# Tuning a minibinder against a NifU-like domain

The target is a NifU C-terminal domain-containing protein from Thermofilaceae, annotated as part of the NIF system for iron-sulfur cluster assembly.

Target sequence: MVRNIVESVREEFNRMHGSEAQVKVVEWLGDGFVAEFVGSFCVTCGFYDYFEDFALMLAKRGVRVGILRVDEFEGGARVVYRFLKEGEEQRFVPERVVLIYE

The starting design is a helical minibinder of 81 residues.

Starting sequence: GRMPVDLERFFAARARARRAGDPAQLQVFAAVKRLMERAILRGEPDEVELGELVNESLRRAPGLSPDEIAARIARIERQLQ

Co-folded model of the target and the binder:
């Protein structure tokens, strides 16, 4: 179902992006999921492009998501995606950004 | 046949431009991405009609001068209308 599509897109994403970015699903939620992105990119140089890439690839498969929250850390980020309801406009601007320091 | 947008080619081209530190090329890819998003998310323009423009732009991007980059961005933006 939708989880199978997300997993298929995760695999394609990782194949296409190589060492620049890798994504995994770290938690399934009732109305979305949490994904973790790691790679050689920097946050200020287009890090959000990869979150948008994943959302765009999902959209091509009929799975529309919004970005609810981005939790940034050194070397990556955890992104909370939520599944959009029918009629909701797709946007890639996160509703909240949280920085995680170590 | 139909030639939809080649996302794999787009991602690879963008990665090469980032590794090269080429901000002018990244500007082209940003404009192309906005077109791809519109086509995929809204169906406007049709992804296949857009694909030839995008794929050609990706093939030619590595050697473009600032003026050629500006012209490609303007052409892409006109296709949005």
């Amino acid at each position: 179902m939708v989880r199978n599509i997300v997993e298929s897109v995760r695999e394609e994403f990782n194949r296409m992006h190589g060492s620049e970015a890798q994504v995994k699903v770290v938690e399934w939620l009732g109305d979305g999921f949490v994904a973790e992105f790691v790679g050689s990119f920097c946050v200020t140089c287009g890090f959000y492009d990869y979150f948008e890439d994943f959302a765009l690839m999902l959209a091509k498969r009929g799975v529309r998501v919004g970005i609810l929250r981005v939790d940034e850390f050194e070397g990556g980020a955890r992104v909370v995606y939520r599944f959009l309801k029918e009629g909701e406009e797709q946007r890639f601007v996160p509703e909240r950004v949280v920085l995680i320091y170590e | 046949g139909r030639m939809p947008v080649d996302l794999e080619r787009f991602f690879a081209a963008r990665a090469r431009a980032r590794r090269a530190g080429d901000p002018a090329q990244l500007q082209v890819f940003a404009a192309v991405k906005r077109l791809m998003e519109r086509a995929i998310l809204r169906g406007e323009p049709d992804e296949v009609e857009l694909g030839e423009l995008v794929n050609e732009s990706l093939r030619r991007a590595p050697g473009l001068s600032p003026d050629e980059i500006a012209a490609r961005i303007a052409r892409i933006e006109r296709q949005l209308q």

The site is mostly helical. It includes the target's hydrophobic M16, L56 and M57, the acidic D49, E52 and D53, and the basic R15 and K60, with a loop around Q90 alongside. The binder faces it with its first two helices.

Every structure and binding effect here is a computed prediction, and none has been measured. Mutations are always in the binder, and each variant is compared with its parent, the best design so far.

## 1. Is the P23R/E37F variant predicted to improve binding?

Result: No, it is neither better nor worse. The binder's E37 lies against target L56, close to the like-charged E52. Phenylalanine removes that charge and also reaches target A55, Q90 and F92, but binder L41 loses F92. Position 23 makes no lasting contact either way. Neither mutation is kept.

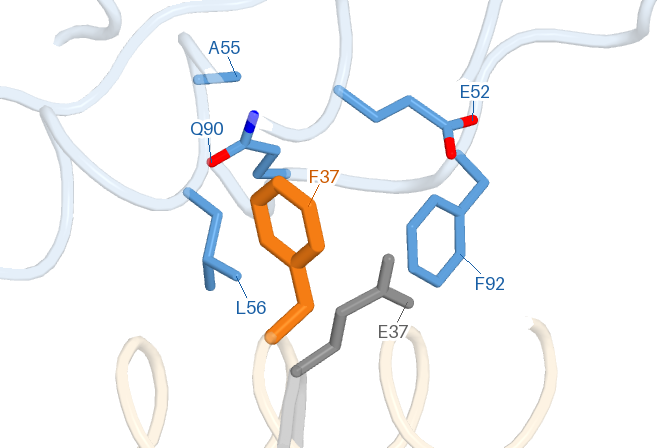
E37F beside target E52, A55, L56, Q90 and F92, with the old side chain gray, the new one orange and target residues blue. Only one of the repeated predictions is pictured each time, with dashes for its possible hydrogen bonds; only those that persist from model to model count as bonds in the text.

## 2. Is F11Y/I40D/L41I a stronger or weaker predicted binder than the parent?

Result: Far weaker, with no reliable binding arrangement. In the parent, binder F11 nestles among target M16, H17, D53 and M57, while I40 and L41 cover target L56. Burying an aspartate at 40 is plausibly costly, though any of the mutations could contribute.

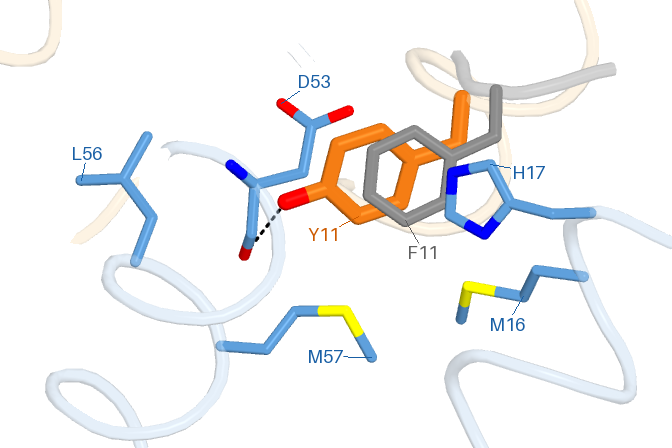
F11Y with target M16, H17, D53, L56 and M57.

## 3. Would L7R/F11I/K33A be a predicted improvement on the parent?

Result: No, a large step backward, and the complex cannot be modelled with confidence. Alanine cannot make the binder K33's salt bridges to target D49, E52 and D53. The variant also loses the ring at 11 and adds a positive charge where L7 meets target K60, so the causes are entangled.

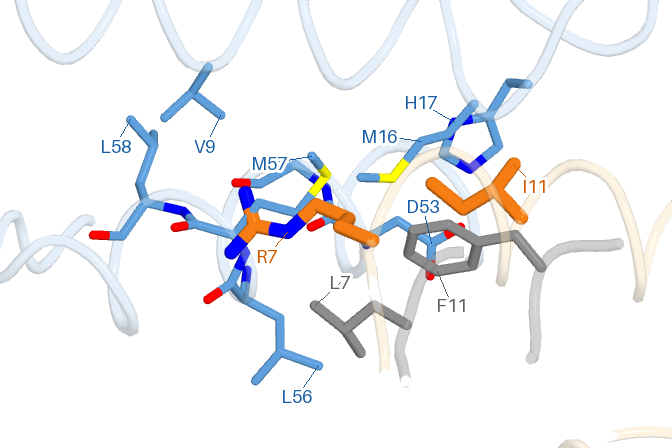
L7R and F11I laid onto the parent's pose, near target M16, H17, D53, L56 and M57.

## 4. Does P23R reduce predicted binding?

Result: No, binding holds. The arginine reaches target I100 and the binder shifts. Its R18 gains target T44, while its E37 and L41 lose L56 and F92 respectively. These changes may cancel, and the parent stays.

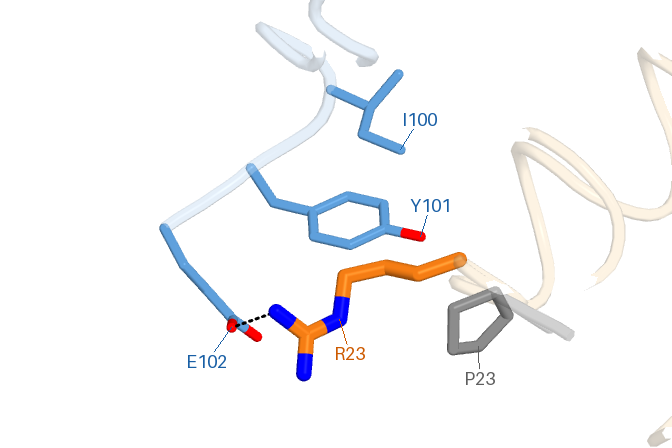
P23R near target I100, Y101 and E102.

## 5. Would V5L/A15V hurt the binder's modelled grip?

Result: Yes, it would weaken it. The binder's position 5 loses a faint contact with target K60, while valine at 15 presses more closely on target E20. A branched, greasy side chain may suit neither that acid nor its own helix, but the mutations are not tested separately.

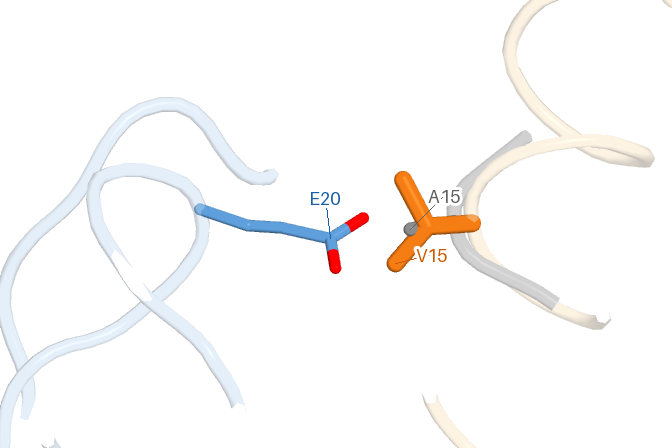
A15V beside target E20.

## 6. Does I40F represent an improvement in predicted binding?

Result: Yes, and it becomes the parent. Like isoleucine, phenylalanine rests on target L56, A59 and K60. Around it, binder L7 gains target M57, K33 gains L56, and E37 moves away from both L56 and the like-charged E52. The larger side chain may help by reseating its neighbours, even though binder R34 now nears the positive target R91.

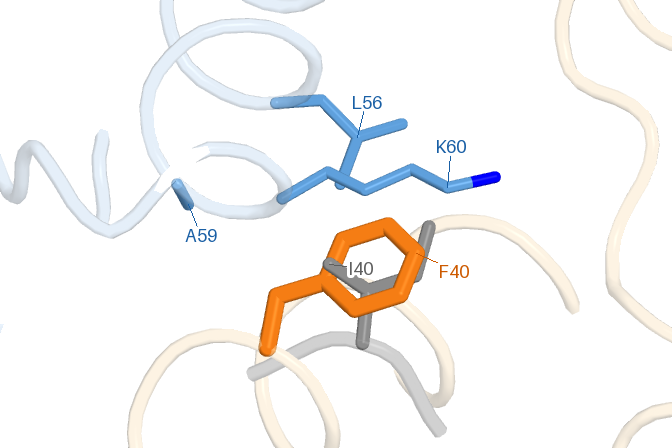
I40F against target L56, A59 and K60.

## 7. Is F40S/L41F expected to bind more strongly or more weakly?

Result: Much more weakly. Serine at 40 only grazes target L56 and K60, and the contacts that binder L7 and K33 just gained disappear. The new F41 meets target Q90 and forms a backbone hydrogen bond with R64, but gives up F92. Lost hydrophobic cover at 40 is a likely contributor.

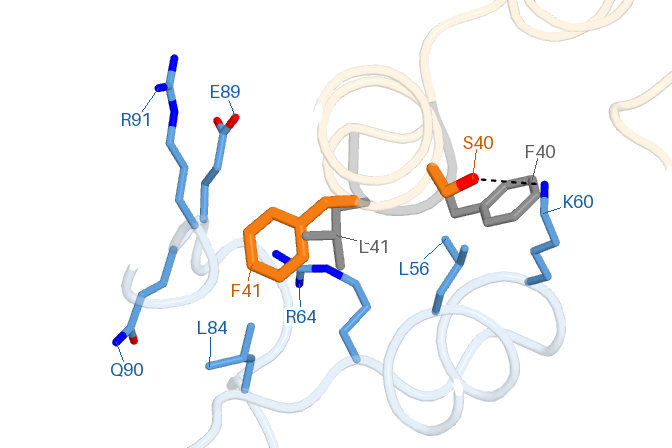
F40S and L41F with target L56, K60, R64 and Q90.

## 8. Is P23R/Q27R/E49D predicted to improve on the parent?

Result: Yes, and all three mutations carry forward. Their own contacts do not explain the gain: R23 brushes target E102, and binder positions 27 and 49 stay clear of the target. Elsewhere, binder D46 gains a salt bridge to target K60, while L7 loses M57 and K60. The effect may be indirect.

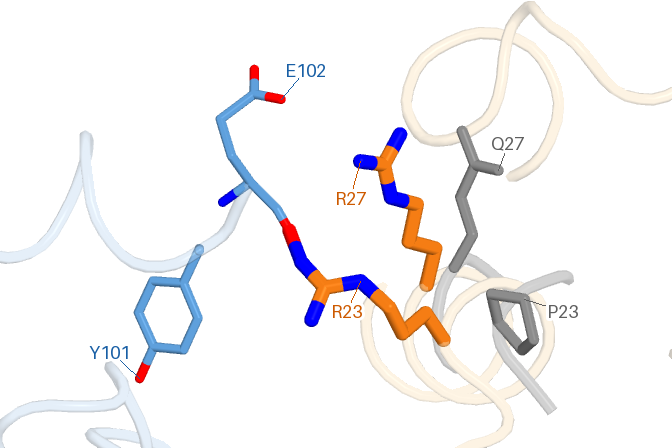
P23R and Q27R near target Y101 and E102.

## 9. Does E37F/F40I reduce predicted binding?

Result: No, it increases it, giving a new parent. The binder's E37 touches only target L56, whereas F37 spreads across A55, L56 and Q90. The restored I40 adds A59 to L56 and K60, and binder L7 settles against target L56 and K60.

A ring at 37 and a smaller residue at 40 may share this hydrophobic surface well. Yet variant 1 has the same pair without benefit, and differs only in lacking Q27R and E49D, so the background seems to matter.

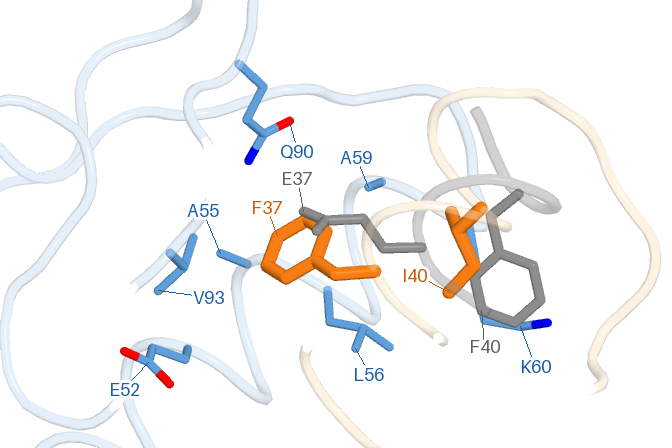
E37F and F40I over target A55, L56, A59, K60 and Q90.

## 10. Would F11L/K33R/D46G weaken the modelled grip?

Result: Yes, severely, and the binder adopts a different pose. Leucine at 11 leaves the phenylalanine's pocket, and glycine at 46 loses the salt bridge to target K60. Arginine at 33 keeps target D53 but trades D49, E52 and L56 for H17 and Y50. With so much moving, no single mutation can be blamed.

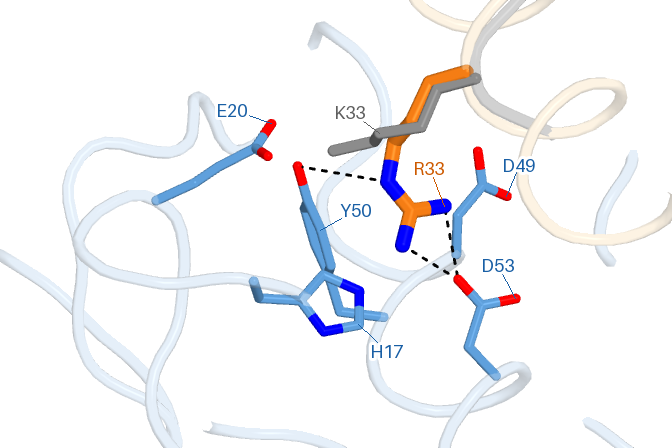
K33R with target H17, D49, Y50 and D53, the old binder laid onto the new pose.

## 11. Does A30Q/E56K improve predicted binding?

Result: No, it is neither better nor worse, so the parent stays. Neither binder position holds a contact before or after, which probably explains why even a charge reversal in the third helix is tolerated.

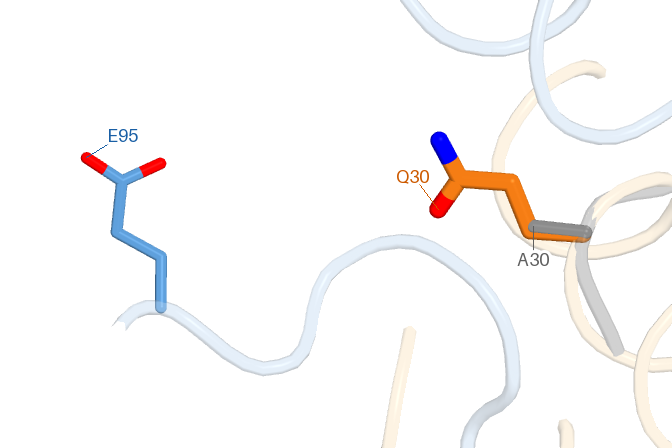
A30Q near target E95.

## 12. Is R14Y/L26Q a stronger or weaker binder in the prediction?

Result: Far weaker. The binder's R14 forms salt bridges with target D49 and D53, whereas the uncharged tyrosine only skims D49. That loss is the likeliest cause. Position 26 has no stable hold on the target, though L26Q could affect the binder's own fold.

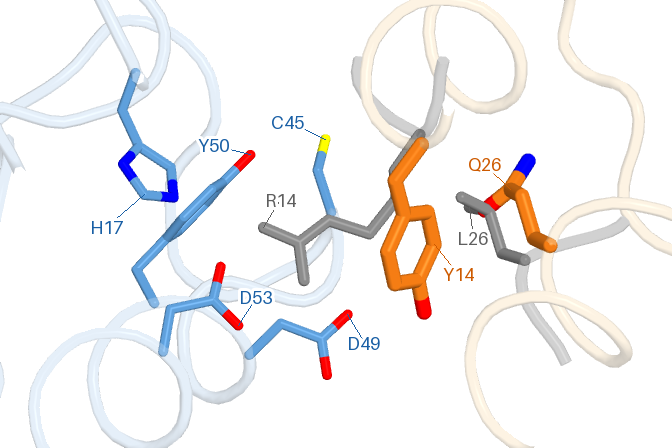
R14Y and L26Q with target H17, D49, Y50 and D53.

## 13. Would E8D/R14T/F37V be an expected improvement?

Result: No, a large step backward, leaving no trustworthy model of the complex. Each mutation shortens a contacting side chain: binder E8 pairs with target R15, R14 with D49 and D53, and F37 covers A55 and L56. The replacements may not reach, but their effects cannot be separated.

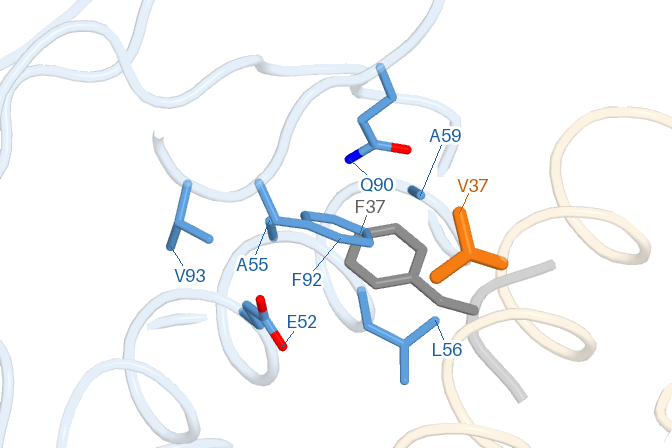
F37V near target A55, L56 and Q90.

## 14. Does L7R/F10Y/K33R reduce predicted binding?

Result: Yes, sharply, and no dependable pose emerges. Binder F10 has no regular target contact to lose. Arginine at 7 would put a charge by target L56 and K60, and arginine at 33 may fit the acidic cluster less well than lysine. Both also appear in earlier large setbacks, though never alone.

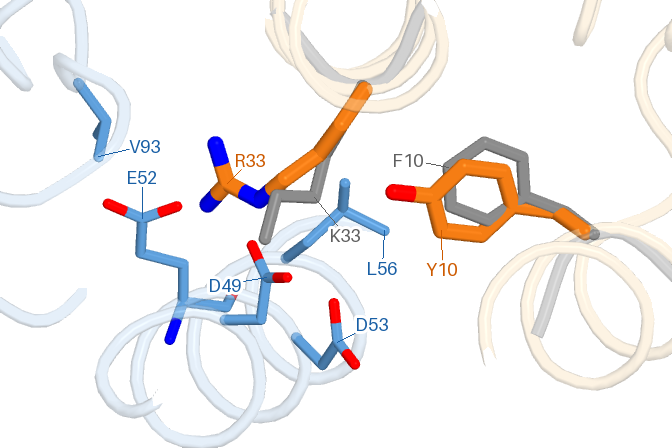
K33R and F10Y laid onto the parent's pose, with target D49, E52, D53 and L56.

## 15. Would R19E/R27N/M36V hurt the predicted grip?

Result: No, it should hold steady, and the parent is retained. The binder's position 19 loses a fleeting touch with target E20, N27 brushes V98 and E102, and position 36 grazes L56 as before. Such marginal contacts appear to count for little.

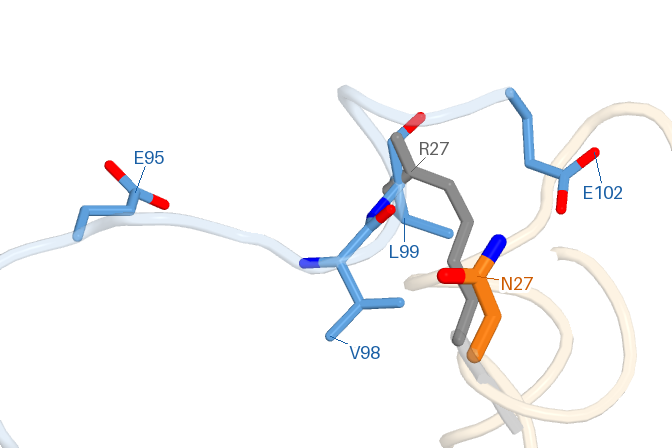
R27N near target V98 and E102.

## 16. Is R60L an improvement in modelled binding?

Result: No, it comes out level and is not kept. The binder's R60 only skims target P94 and E95, and leucine loses that contact. Binder R27 gains a salt bridge to target E102, with no evident net benefit.

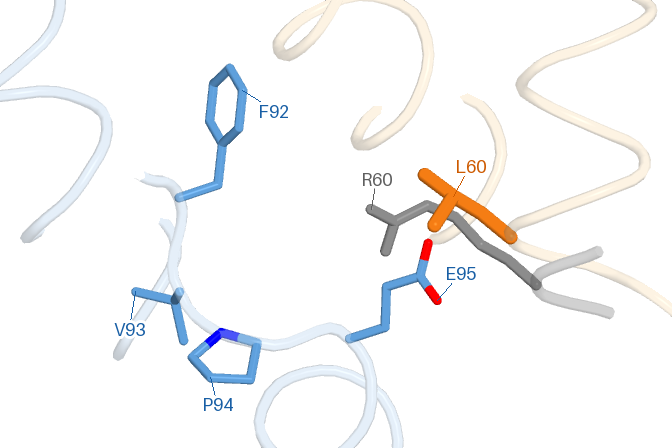
R60L near target P94 and E95.

## 17. Is R18Y/R23H/R34I predicted to be stronger or weaker than the parent?

Result: Neither, about on par, so the parent stands. The binder's R18 forms salt bridges with target E20 and D49 and a hydrogen bond with Y50. Tyrosine instead lies against target G46 and D49 and hydrogen-bonds to D49, which may compensate. Binder H23 and I34 make only glancing contacts.

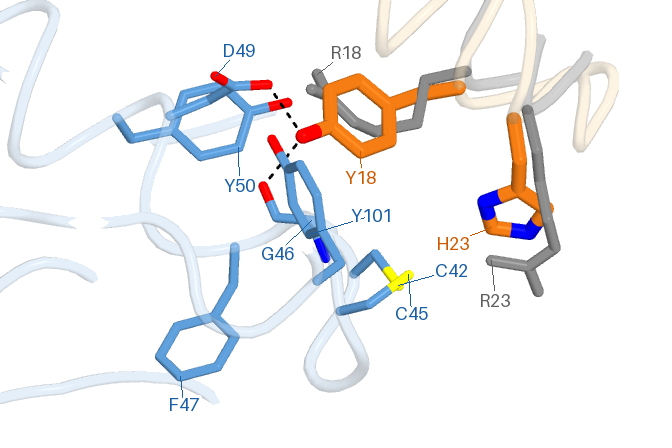
R18Y and R23H with target C45, G46, D49 and Y50.

## 18. Is F11L expected to improve on the parent?

Result: No, a step backward. Leucine keeps target M16 and H17 but loses D53 and M57, while binder L7 swaps target K60 for M57. This lone mutation suggests that hydrophobicity is not enough here, and that the pocket favors phenylalanine's size and shape.

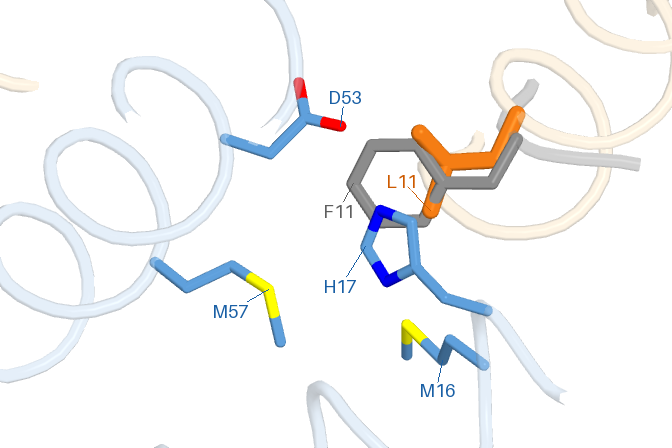
F11L among target M16, H17, D53 and M57.

## 19. Does F11Y/R27A/I40L reduce predicted binding?

Result: Yes, it does. Tyrosine keeps the phenylalanine's partners, and binder position 27 remains out of contact. Leucine at 40 holds target A59 and K60 but loses L56, as do binder L7 and K33. Uncovering L56 is a plausible cause, although the tyrosine's hydroxyl could also carry a cost.

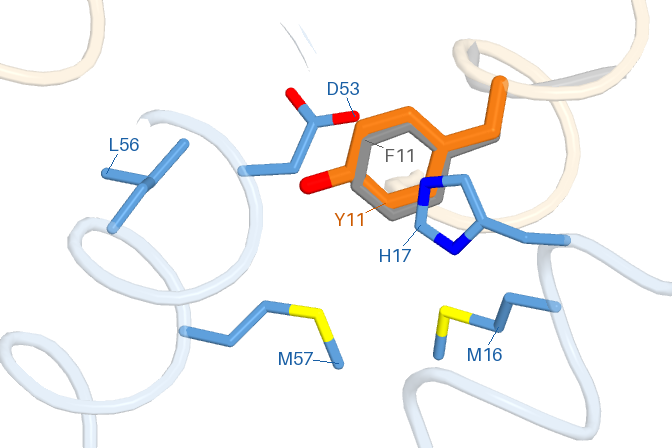
F11Y among target M16, H17, D53, L56 and M57.

## The best design

Variant 9 is the best overall. It differs from the start by P23R, Q27R, E37F and E49D, and is predicted to bind far better, with a confidently modelled interface.

Final sequence: GRMPVDLERFFAARARARRAGDRAQLRVFAAVKRLMFRAILRGEPDEVDLGELVNESLRRAPGLSPDEIAARIARIERQLQ

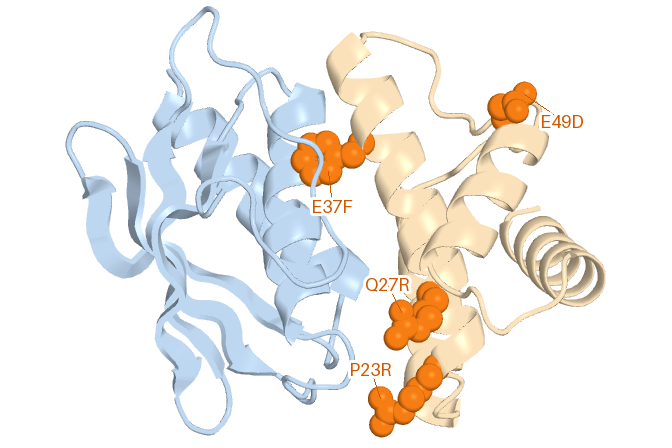
The final complex, with the target pale blue, the binder pale orange and side chains that differ from the start as orange spheres.

## What this target wants

The predictions favor hydrophobic cover over target L56 and its neighbours, supplied by binder L7, F37 and I40. Phenylalanine also serves at 40 when 37 is glutamate. At binder position 11 they favor phenylalanine, in the pocket formed by target M16, H17, D53 and M57.

The target's acidic D49, E52 and D53 are best met by positive side chains, with arginine at binder position 14 and lysine at 33. Position 18 appears to accept arginine or tyrosine. At the edges, the binder's acidic E8 and D46 pair with target R15 and K60, though neither is tested alone.

The predictions argue against shrinking F11 and, from combined mutations only, against polar residues at 40, arginine at 7 or 33, and removing the charge at 14. Peripheral binder positions such as 19, 30, 56 and 60 look tolerant, but their tested changes bring no predicted gain.